Shaping a nanobody against a Vulcanisaeta methyltransferase

The target is a SAM-dependent methyltransferase from Vulcanisaeta, and the sequence used here may be a single domain of the enzyme. The site consists mainly of a helix and a neighbouring strand, and the binder is a 122-residue nanobody.

Target sequence: MIRVGKELSNEVPKLYVIGLGPGDPGLITVMGAEVLRKVKLVFIPYSTSSNRSLAYTIVSKYIGPDTQVVFLGFPMVKEPSKEVLMGGNARAICDGLRRYGSAAFVVLGDSSLYSTFYRIKPFIDCDYEP

Starting nanobody: QVQLVESGGGSVQAGGSLRLSCAASGSSIDRYGMGWYRQAPGKQRELVAAINPGGSTHYADFVKGRFTISRDNAKNTVYLQMNSLKPEDTAVYYCKAMDETGRGGEIVQQYWGQGTQVTVSS

Predicted complex (target, then binder):
Amino acid sequence: MIRVGKELSNEVPKLYVIGLGPGDPGLITVMGAEVLRKVKLVFIPYSTSSNRSLAYTIVSKYIGPDTQVVFLGFPMVKEPSKEVLMGGNARAICDGLRRYGSAAFVVLGDSSLYSTFYRIKPFIDCDYEP
Amino acid sequence: QVQLVESGGGSVQAGGSLRLSCAASGSSIDRYGMGWYRQAPGKQRELVAAINPGGSTHYADFVKGRFTISRDNAKNTVYLQMNSLKPEDTAVYYCKAMDETGRGGEIVQQYWGQGTQVTVSS
């Protein structure tokens, strides 16, 4: 659903997909750190409270005090309702991009980067630049 | 809505100790992740210690066992015991609360205190 007043920009929102590395705050790329410093919204997918806390710990080193955070539940495989959850997560991404113009989507571990974002990508039906 | 007030800062000689307190009001901190951050002049704010709702703790590497974060949910308060203080620990220390149990898809509510000054002289 498109909210009135949120569609005034002609610019396509940008969604940055950033790897957080293997969990060490010092291993994030220079470009990833620069993006985190400038975005006003960060999406953190999680499957457990532990990896949510770790991802936030890394992100919190770089984001400003006014930057907003949205956690997105990404349950383990074989969840009966994961399609509904991915729809809700996709709406949150689109609403955030409309409101803030750009955002980061962060992923722990370089080897899982595409599996995490690939799970939600088919559900995202708003315009954005990767 | 959570309001956070830090206390316990001050001046201390190197090697000394301080105990910072972060008193929360407006809501119980039971479900909140809590943390201490610090910012020295001209430097970026950095994580010092964090404690999740379940009591698991995380510390920055520079802490090296000198500080201990704890929570007392009955008193709605978080503490940072700071031992073996060094001049490089001089900074404003901030308490942060974050709702880690909120539903996914919504903006996470994050709350910051106004900070308390810690000054360590040699």

Residues are numbered sequentially along each chain, without an antibody numbering scheme. Every structure and every effect on binding here is a computational judgement of a modelled interface, not a measurement.

At the start, the nanobody's CDR3 loop lies along the target strand, with Gly105 and Val108 making backbone hydrogen bonds to target Phe71 and Val69. Binder Lys96, Met98 and Gln110 gather around target Tyr56 on the helix. Each variant is made from, and compared with, the best design so far, called the working design.

Problem: In CDR2, neither Pro53 nor Gly54 keeps steady contact with the target. What do the replacements P53S and G54E do?

Solution: Predicted binding is stronger, and both enter the working design. Binder Ser53 still has no steady partner and Glu54 only grazes target Ser49, so the contacts do not explain the gain.

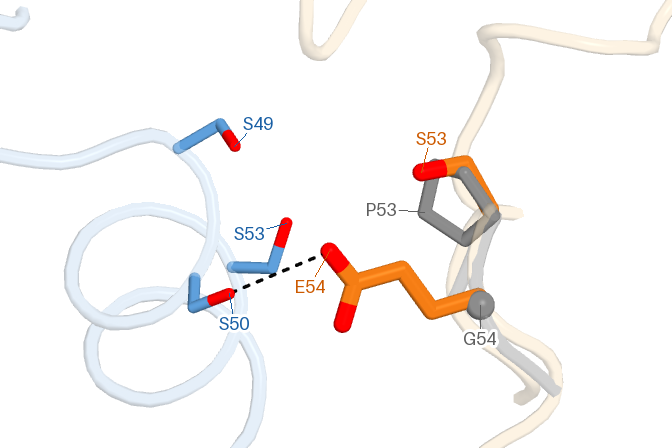
P53S and G54E near target Ser49, Ser50 and Ser53, with the old binder laid onto the new pose, old side chains in gray, new ones in orange and target residues in blue. Here and below, any dashes link polar atoms that lie close in one sampled model; a bond that most other predictions lack is treated as absent in the text.

Problem: In CDR3, Gly102 brushes target Arg52, while Val108 pairs with the backbone of target Val69 and packs against Val69 and Phe71. How does G102S with V108Y fare?

Solution: The pair is expected to reduce affinity sharply and is dropped. The model cannot place this variant confidently. Tyrosine may be too large to sit against the strand, though the serine could also contribute.

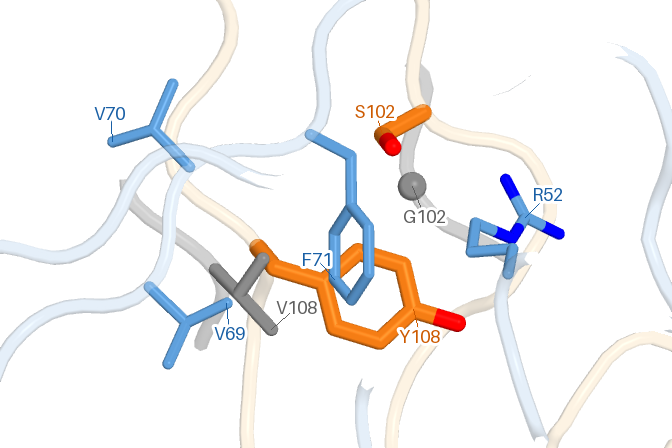
G102S and V108Y with target Arg52, Val69, Val70 and Phe71.

Problem: Binder Glu54 makes only glancing contact with target Ser49. What happens with E54Y?

Solution: Predicted binding is about the same, so glutamate stays. The ring rests on target Ser49, Ser50 and Ser53, and binder Met98 gains contact with target Val69. Covering small polar side chains with a ring apparently offers little.

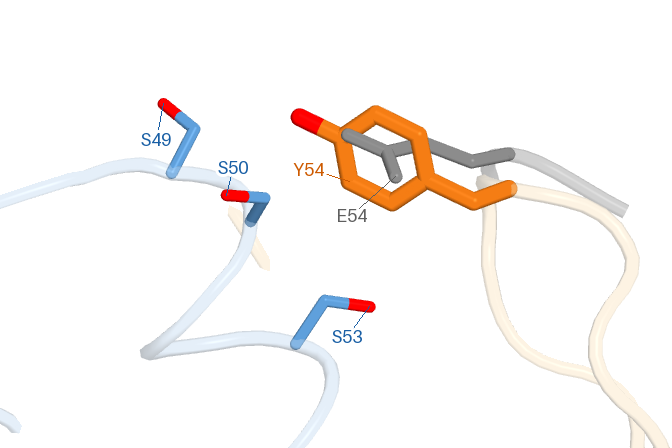
E54Y beside target Ser49, Ser50 and Ser53.

Problem: His58 in CDR2 packs against target Thr57. What is the effect of H58T?

Solution: It is expected to enhance affinity and is carried forward. Threonine keeps the same contact, while binder Asn52 gains hydrogen bonds to target Thr57 and the backbone of target Ser53, and Glu54 packs on target Ser50. The smaller side chain may let CDR2 settle against the helix.

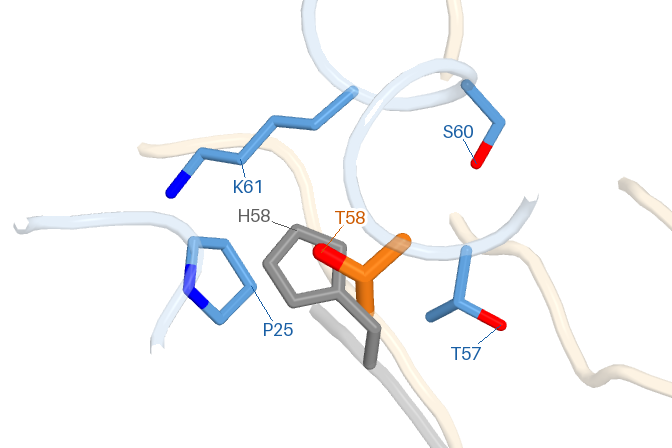
H58T with target Pro25, Thr57, Ser60 and Lys61.

Problem: Binder Val108 bonds to the backbone of target Val69 and sits against Val69 and Phe71. What does V108W do by itself?

Solution: Predicted binding is much weaker, and valine stays. Again no reliable pose emerges. Both aromatic replacements here suggest that there is little room where the two backbones pair.

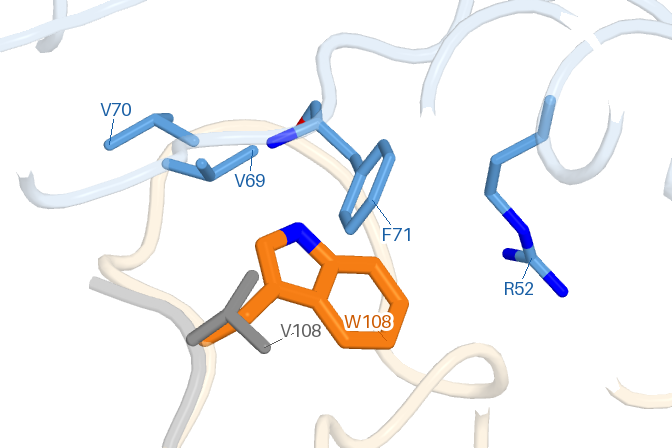
V108W with target Arg52, Val69, Val70 and Phe71.

Problem: Binder Ser53 now hydrogen-bonds to the target's own Ser53, and Val108 still lies against target Val69 and Phe71. What follows from S53K and V108A?

Solution: The pair is expected to help, and both join the working design. Lys53 hydrogen-bonds to target Ser49. Ala108 keeps the backbone bond to Val69 and the packing on Phe71, and binder Gly102 gains a backbone hydrogen bond to target Arg52. Lysine's reach and alanine's compactness are both plausible reasons, but their shares cannot be separated.

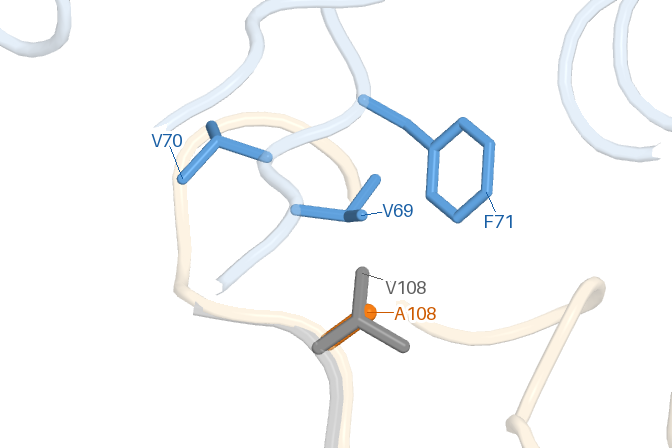
V108A against target Val69, Val70 and Phe71.

Problem: In CDR3, Thr101 skims target Arg52 and Gly102 bonds to it through its backbone. How do T101Y and G102E compare?

Solution: Predicted binding is weaker, and neither is kept. Both new residues only brush Arg52, and the backbone bond disappears. Glutamate forms no salt bridge with the arginine, so the lost bond may simply go uncompensated.

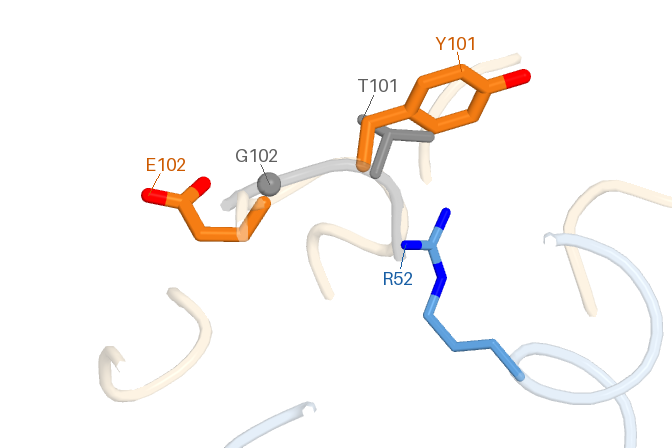
T101Y and G102E near target Arg52.

Problem: Binder Asn52 packs on target Ser53 and hydrogen-bonds to its backbone and to target Thr57, while Lys53 bonds to target Ser49. What about N52W with K53Y?

Solution: This is expected to hurt badly and is set aside. Trp52 packs on target Ser53 and Tyr56 without asparagine's hydrogen bonds, and Tyr53 bonds to target Arg52 instead of Ser49. Binder Glu54 switches from target Ser50 to Ser53, and Glu100 loses its packing on Ser53. The two rings probably disrupt a closely fitted polar network.

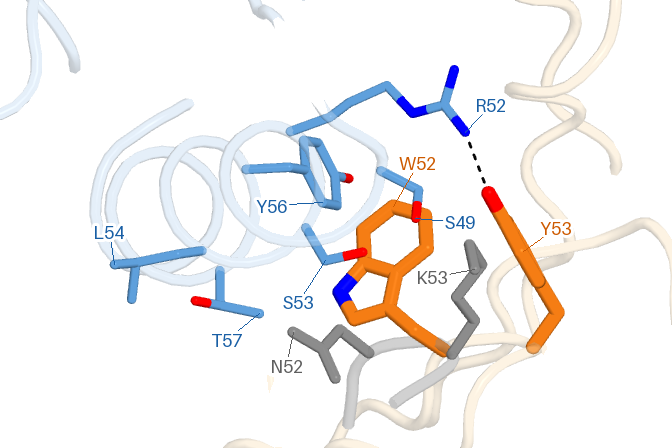
N52W and K53Y with target Ser49, Arg52, Ser53, Leu54, Tyr56 and Thr57.

Problem: Binder Asn52 bonds to target Ser53 and Thr57, and Tyr59 lightly touches target Lys61. What do N52L and Y59L bring?

Solution: Predicted binding is far weaker, so the working design stands. Leu52 only packs on target Ser53, and Leu59 has no steady contact. Binder Lys53 and Glu54 also lose their holds on target Ser49 and Ser50. Leucine is close to asparagine in size, which points to the missing polar amide, although position 52 is never changed alone.

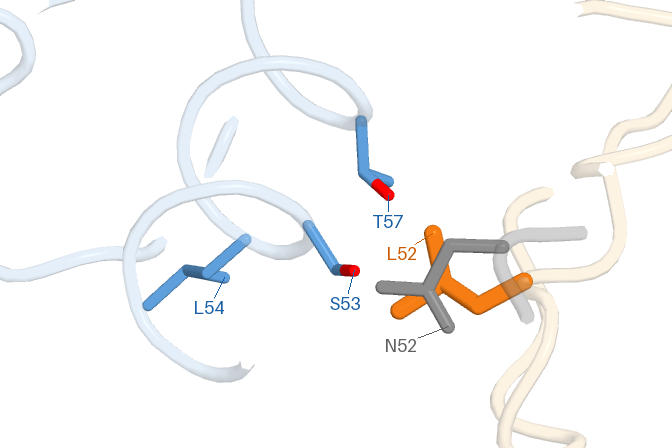
N52L with target Ser53, Leu54 and Thr57.

Problem: The backbone of binder Gly102 hydrogen-bonds to target Arg52. What does G102D do?

Solution: It is expected to reduce affinity, and glycine stays. Aspartate bonds to and packs on target Tyr46 instead, and binder Gly105 loses its backbone pairing with target Phe71. A side chain here seems to shift the loop.

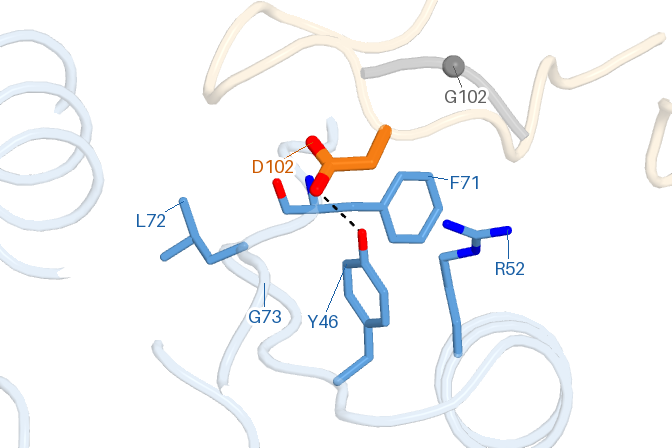
G102D with target Tyr46, Arg52, Phe71, Leu72 and Gly73.

Problem: Binder Glu54 now both packs on target Ser50 and hydrogen-bonds to it. How does E54W fare?

Solution: Predicted binding is weaker, and the replacement is dropped. Tryptophan keeps the packing but not the bond, and binder Lys53 loses its bond to target Ser49. Tyrosine was neutral here before these bonds formed, so a ring may cost more once there is a network to disturb.

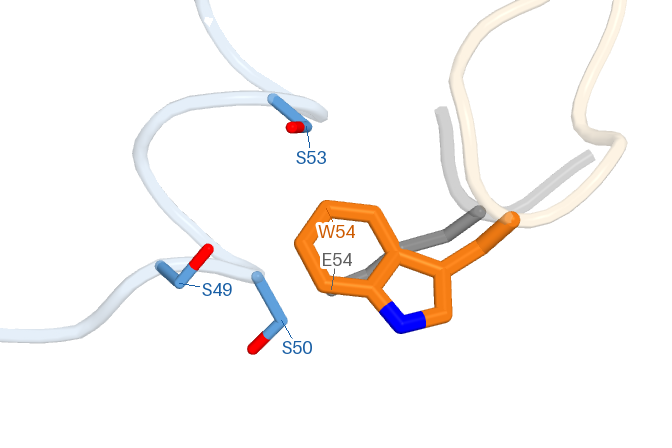
E54W beside target Ser49, Ser50 and Ser53.

Problem: Binder Gly102 meets target Arg52 through its backbone alone. What happens with G102P?

Solution: Proline is expected to hurt and is not adopted. It keeps the Arg52 bond and adds packing on target Phe71, while binder Glu100 stops packing on target Ser53. That bond is evidently not the whole story, and the loop may need glycine's small size or backbone freedom.

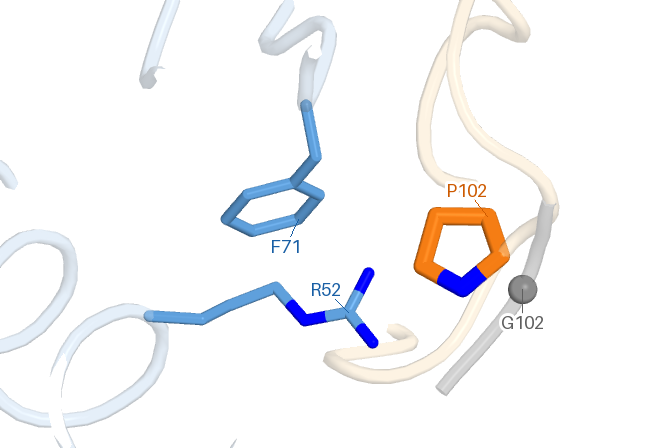
G102P with target Arg52 and Phe71.

Problem: In CDR3, Gly104 grazes target Tyr46 and Phe71, and Gly105 pairs with the Phe71 backbone. What is the effect of G104M and G105M?

Solution: Predicted binding is essentially unchanged, and the glycines remain. Both methionines reach target Leu85, and Met105 also packs on target Gly88, Asn89 and Ala92 while keeping the backbone bond. Binder Met98 gains contact with Phe71. There appears to be room here, but the extra contacts bring no clear benefit.

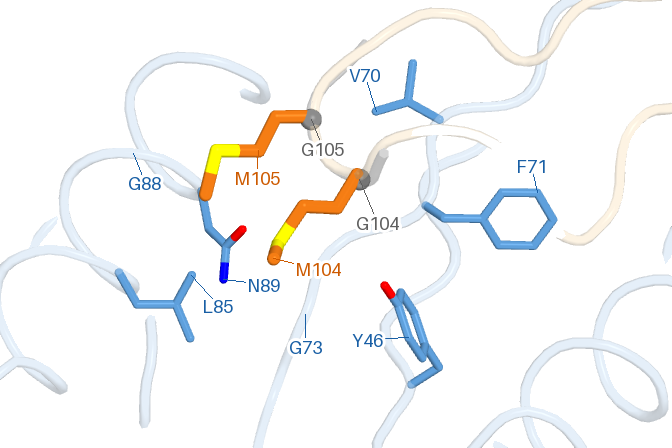
G104M and G105M with target Tyr46, Val70, Phe71, Gly73, Leu85, Gly88 and Asn89.

Problem: Binder Tyr59 and Thr101 sit at the fringes of target Lys61 and Arg52, respectively. What do Y59H and T101Q do?

Solution: The expected affinity holds about level, and the working design is unchanged. Both new residues make the same faint contacts, suggesting that these positions are peripheral.

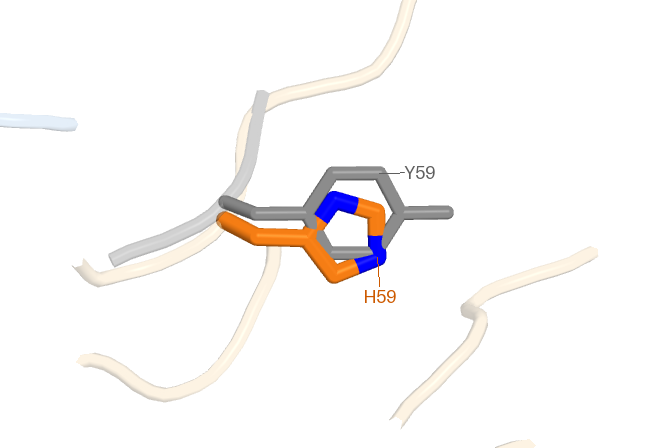
Y59H, with no target residue close enough to be drawn.

Problem: Binder Thr57 brushes the target's Thr57. Binder Glu100 bonds to target Arg52 through its backbone, and both bonds to and packs on target Ser53. How do T57S and E100R fare?

Solution: The pair is expected to reduce affinity greatly and is discarded. Ser57 has no steady contact. Arg100 keeps both hydrogen bonds but packs on target Tyr56 and Phe71, while binder Asn52 and Lys53 lose their bonds to target Thr57 and Ser49. A long, positive side chain near target Arg52 may unsettle the fit, though T57S could share the blame.

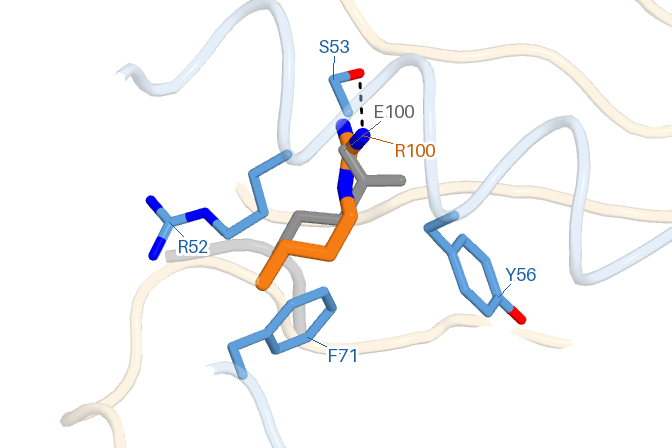
E100R with target Arg52, Ser53, Tyr56 and Phe71.

Problem: Binder Gly105 pairs with the backbone of target Phe71, and Glu106 lightly touches target Val69, Val70 and Phe71. What follows from G105A and E106I?

Solution: Predicted binding is much weaker, and neither is kept. Ile106 takes over the Phe71 backbone bond and packs on target Tyr46 and Phe71, leaving Ala105 with faint contacts, while binder Gly104 bonds to target Tyr46 and Gly73. CDR2 loses its bonds to target Ser49, Ser50 and Thr57, and Lys53 ends up near the like charge of target Arg52. Since methionine was tolerated at 105, a slipped strand pairing is a likelier cause than crowding.

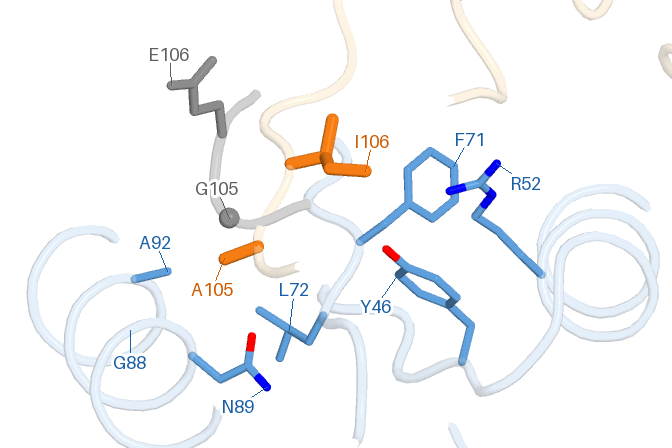
G105A and E106I with target Tyr46, Arg52, Phe71, Leu72, Gly88, Asn89 and Ala92.

The best design overall differs from the start by P53K, G54E, H58T and V108A. Its predicted binding is far stronger than the starting nanobody's, and its interface is modelled with confidence.

Final sequence: QVQLVESGGGSVQAGGSLRLSCAASGSSIDRYGMGWYRQAPGKQRELVAAINKEGSTTYADFVKGRFTISRDNAKNTVYLQMNSLKPEDTAVYYCKAMDETGRGGEIAQQYWGQGTQVTVSS

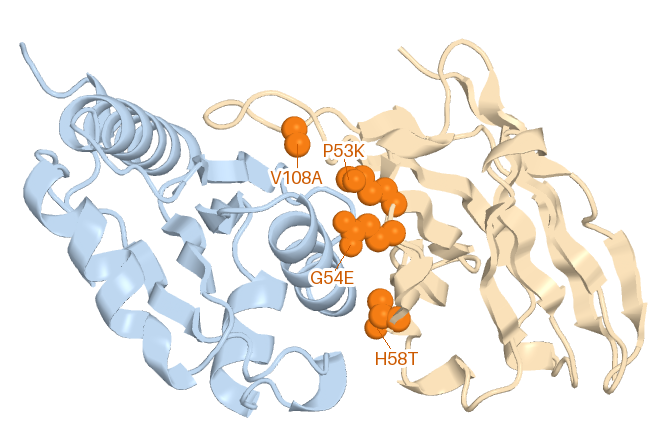
The final complex, with the target in pale blue, the binder in pale orange and the side chains that differ from the start as orange spheres.

Along the helix, the predictions favor polar partners. Binder Asn52 bonds to target Ser53 and Thr57, Lys53 to Ser49, Glu54 to Ser50, and Glu100 to Arg52 and Ser53, with a compact Thr58 resting on target Thr57. Along the strand, they favor backbone pairing from binder positions 105 and 108 to target Phe71 and Val69, with a small side chain at 108 and glycine at 102 in the loop leading there.

Several unvaried binder residues complete the modelled interface. Met98 packs on target Tyr56 and Val69, Ile107 on Gln68 and Tyr100, and Gln110 bonds to the Thr67 backbone. In the framework, Tyr37, Arg45 and Trp112 surround target Pro65, while Leu47 packs on target Lys61 and Asp61 forms a salt bridge with it.

The predictions argue against large rings at binder position 108, against giving up Gly102, and against trading CDR2's hydrogen bonds for hydrophobic bulk. The pairs containing E100R and E106I also look unfavorable. In these models, extra contact area counts for little, while keeping the polar network and the strand pairing together counts for much more.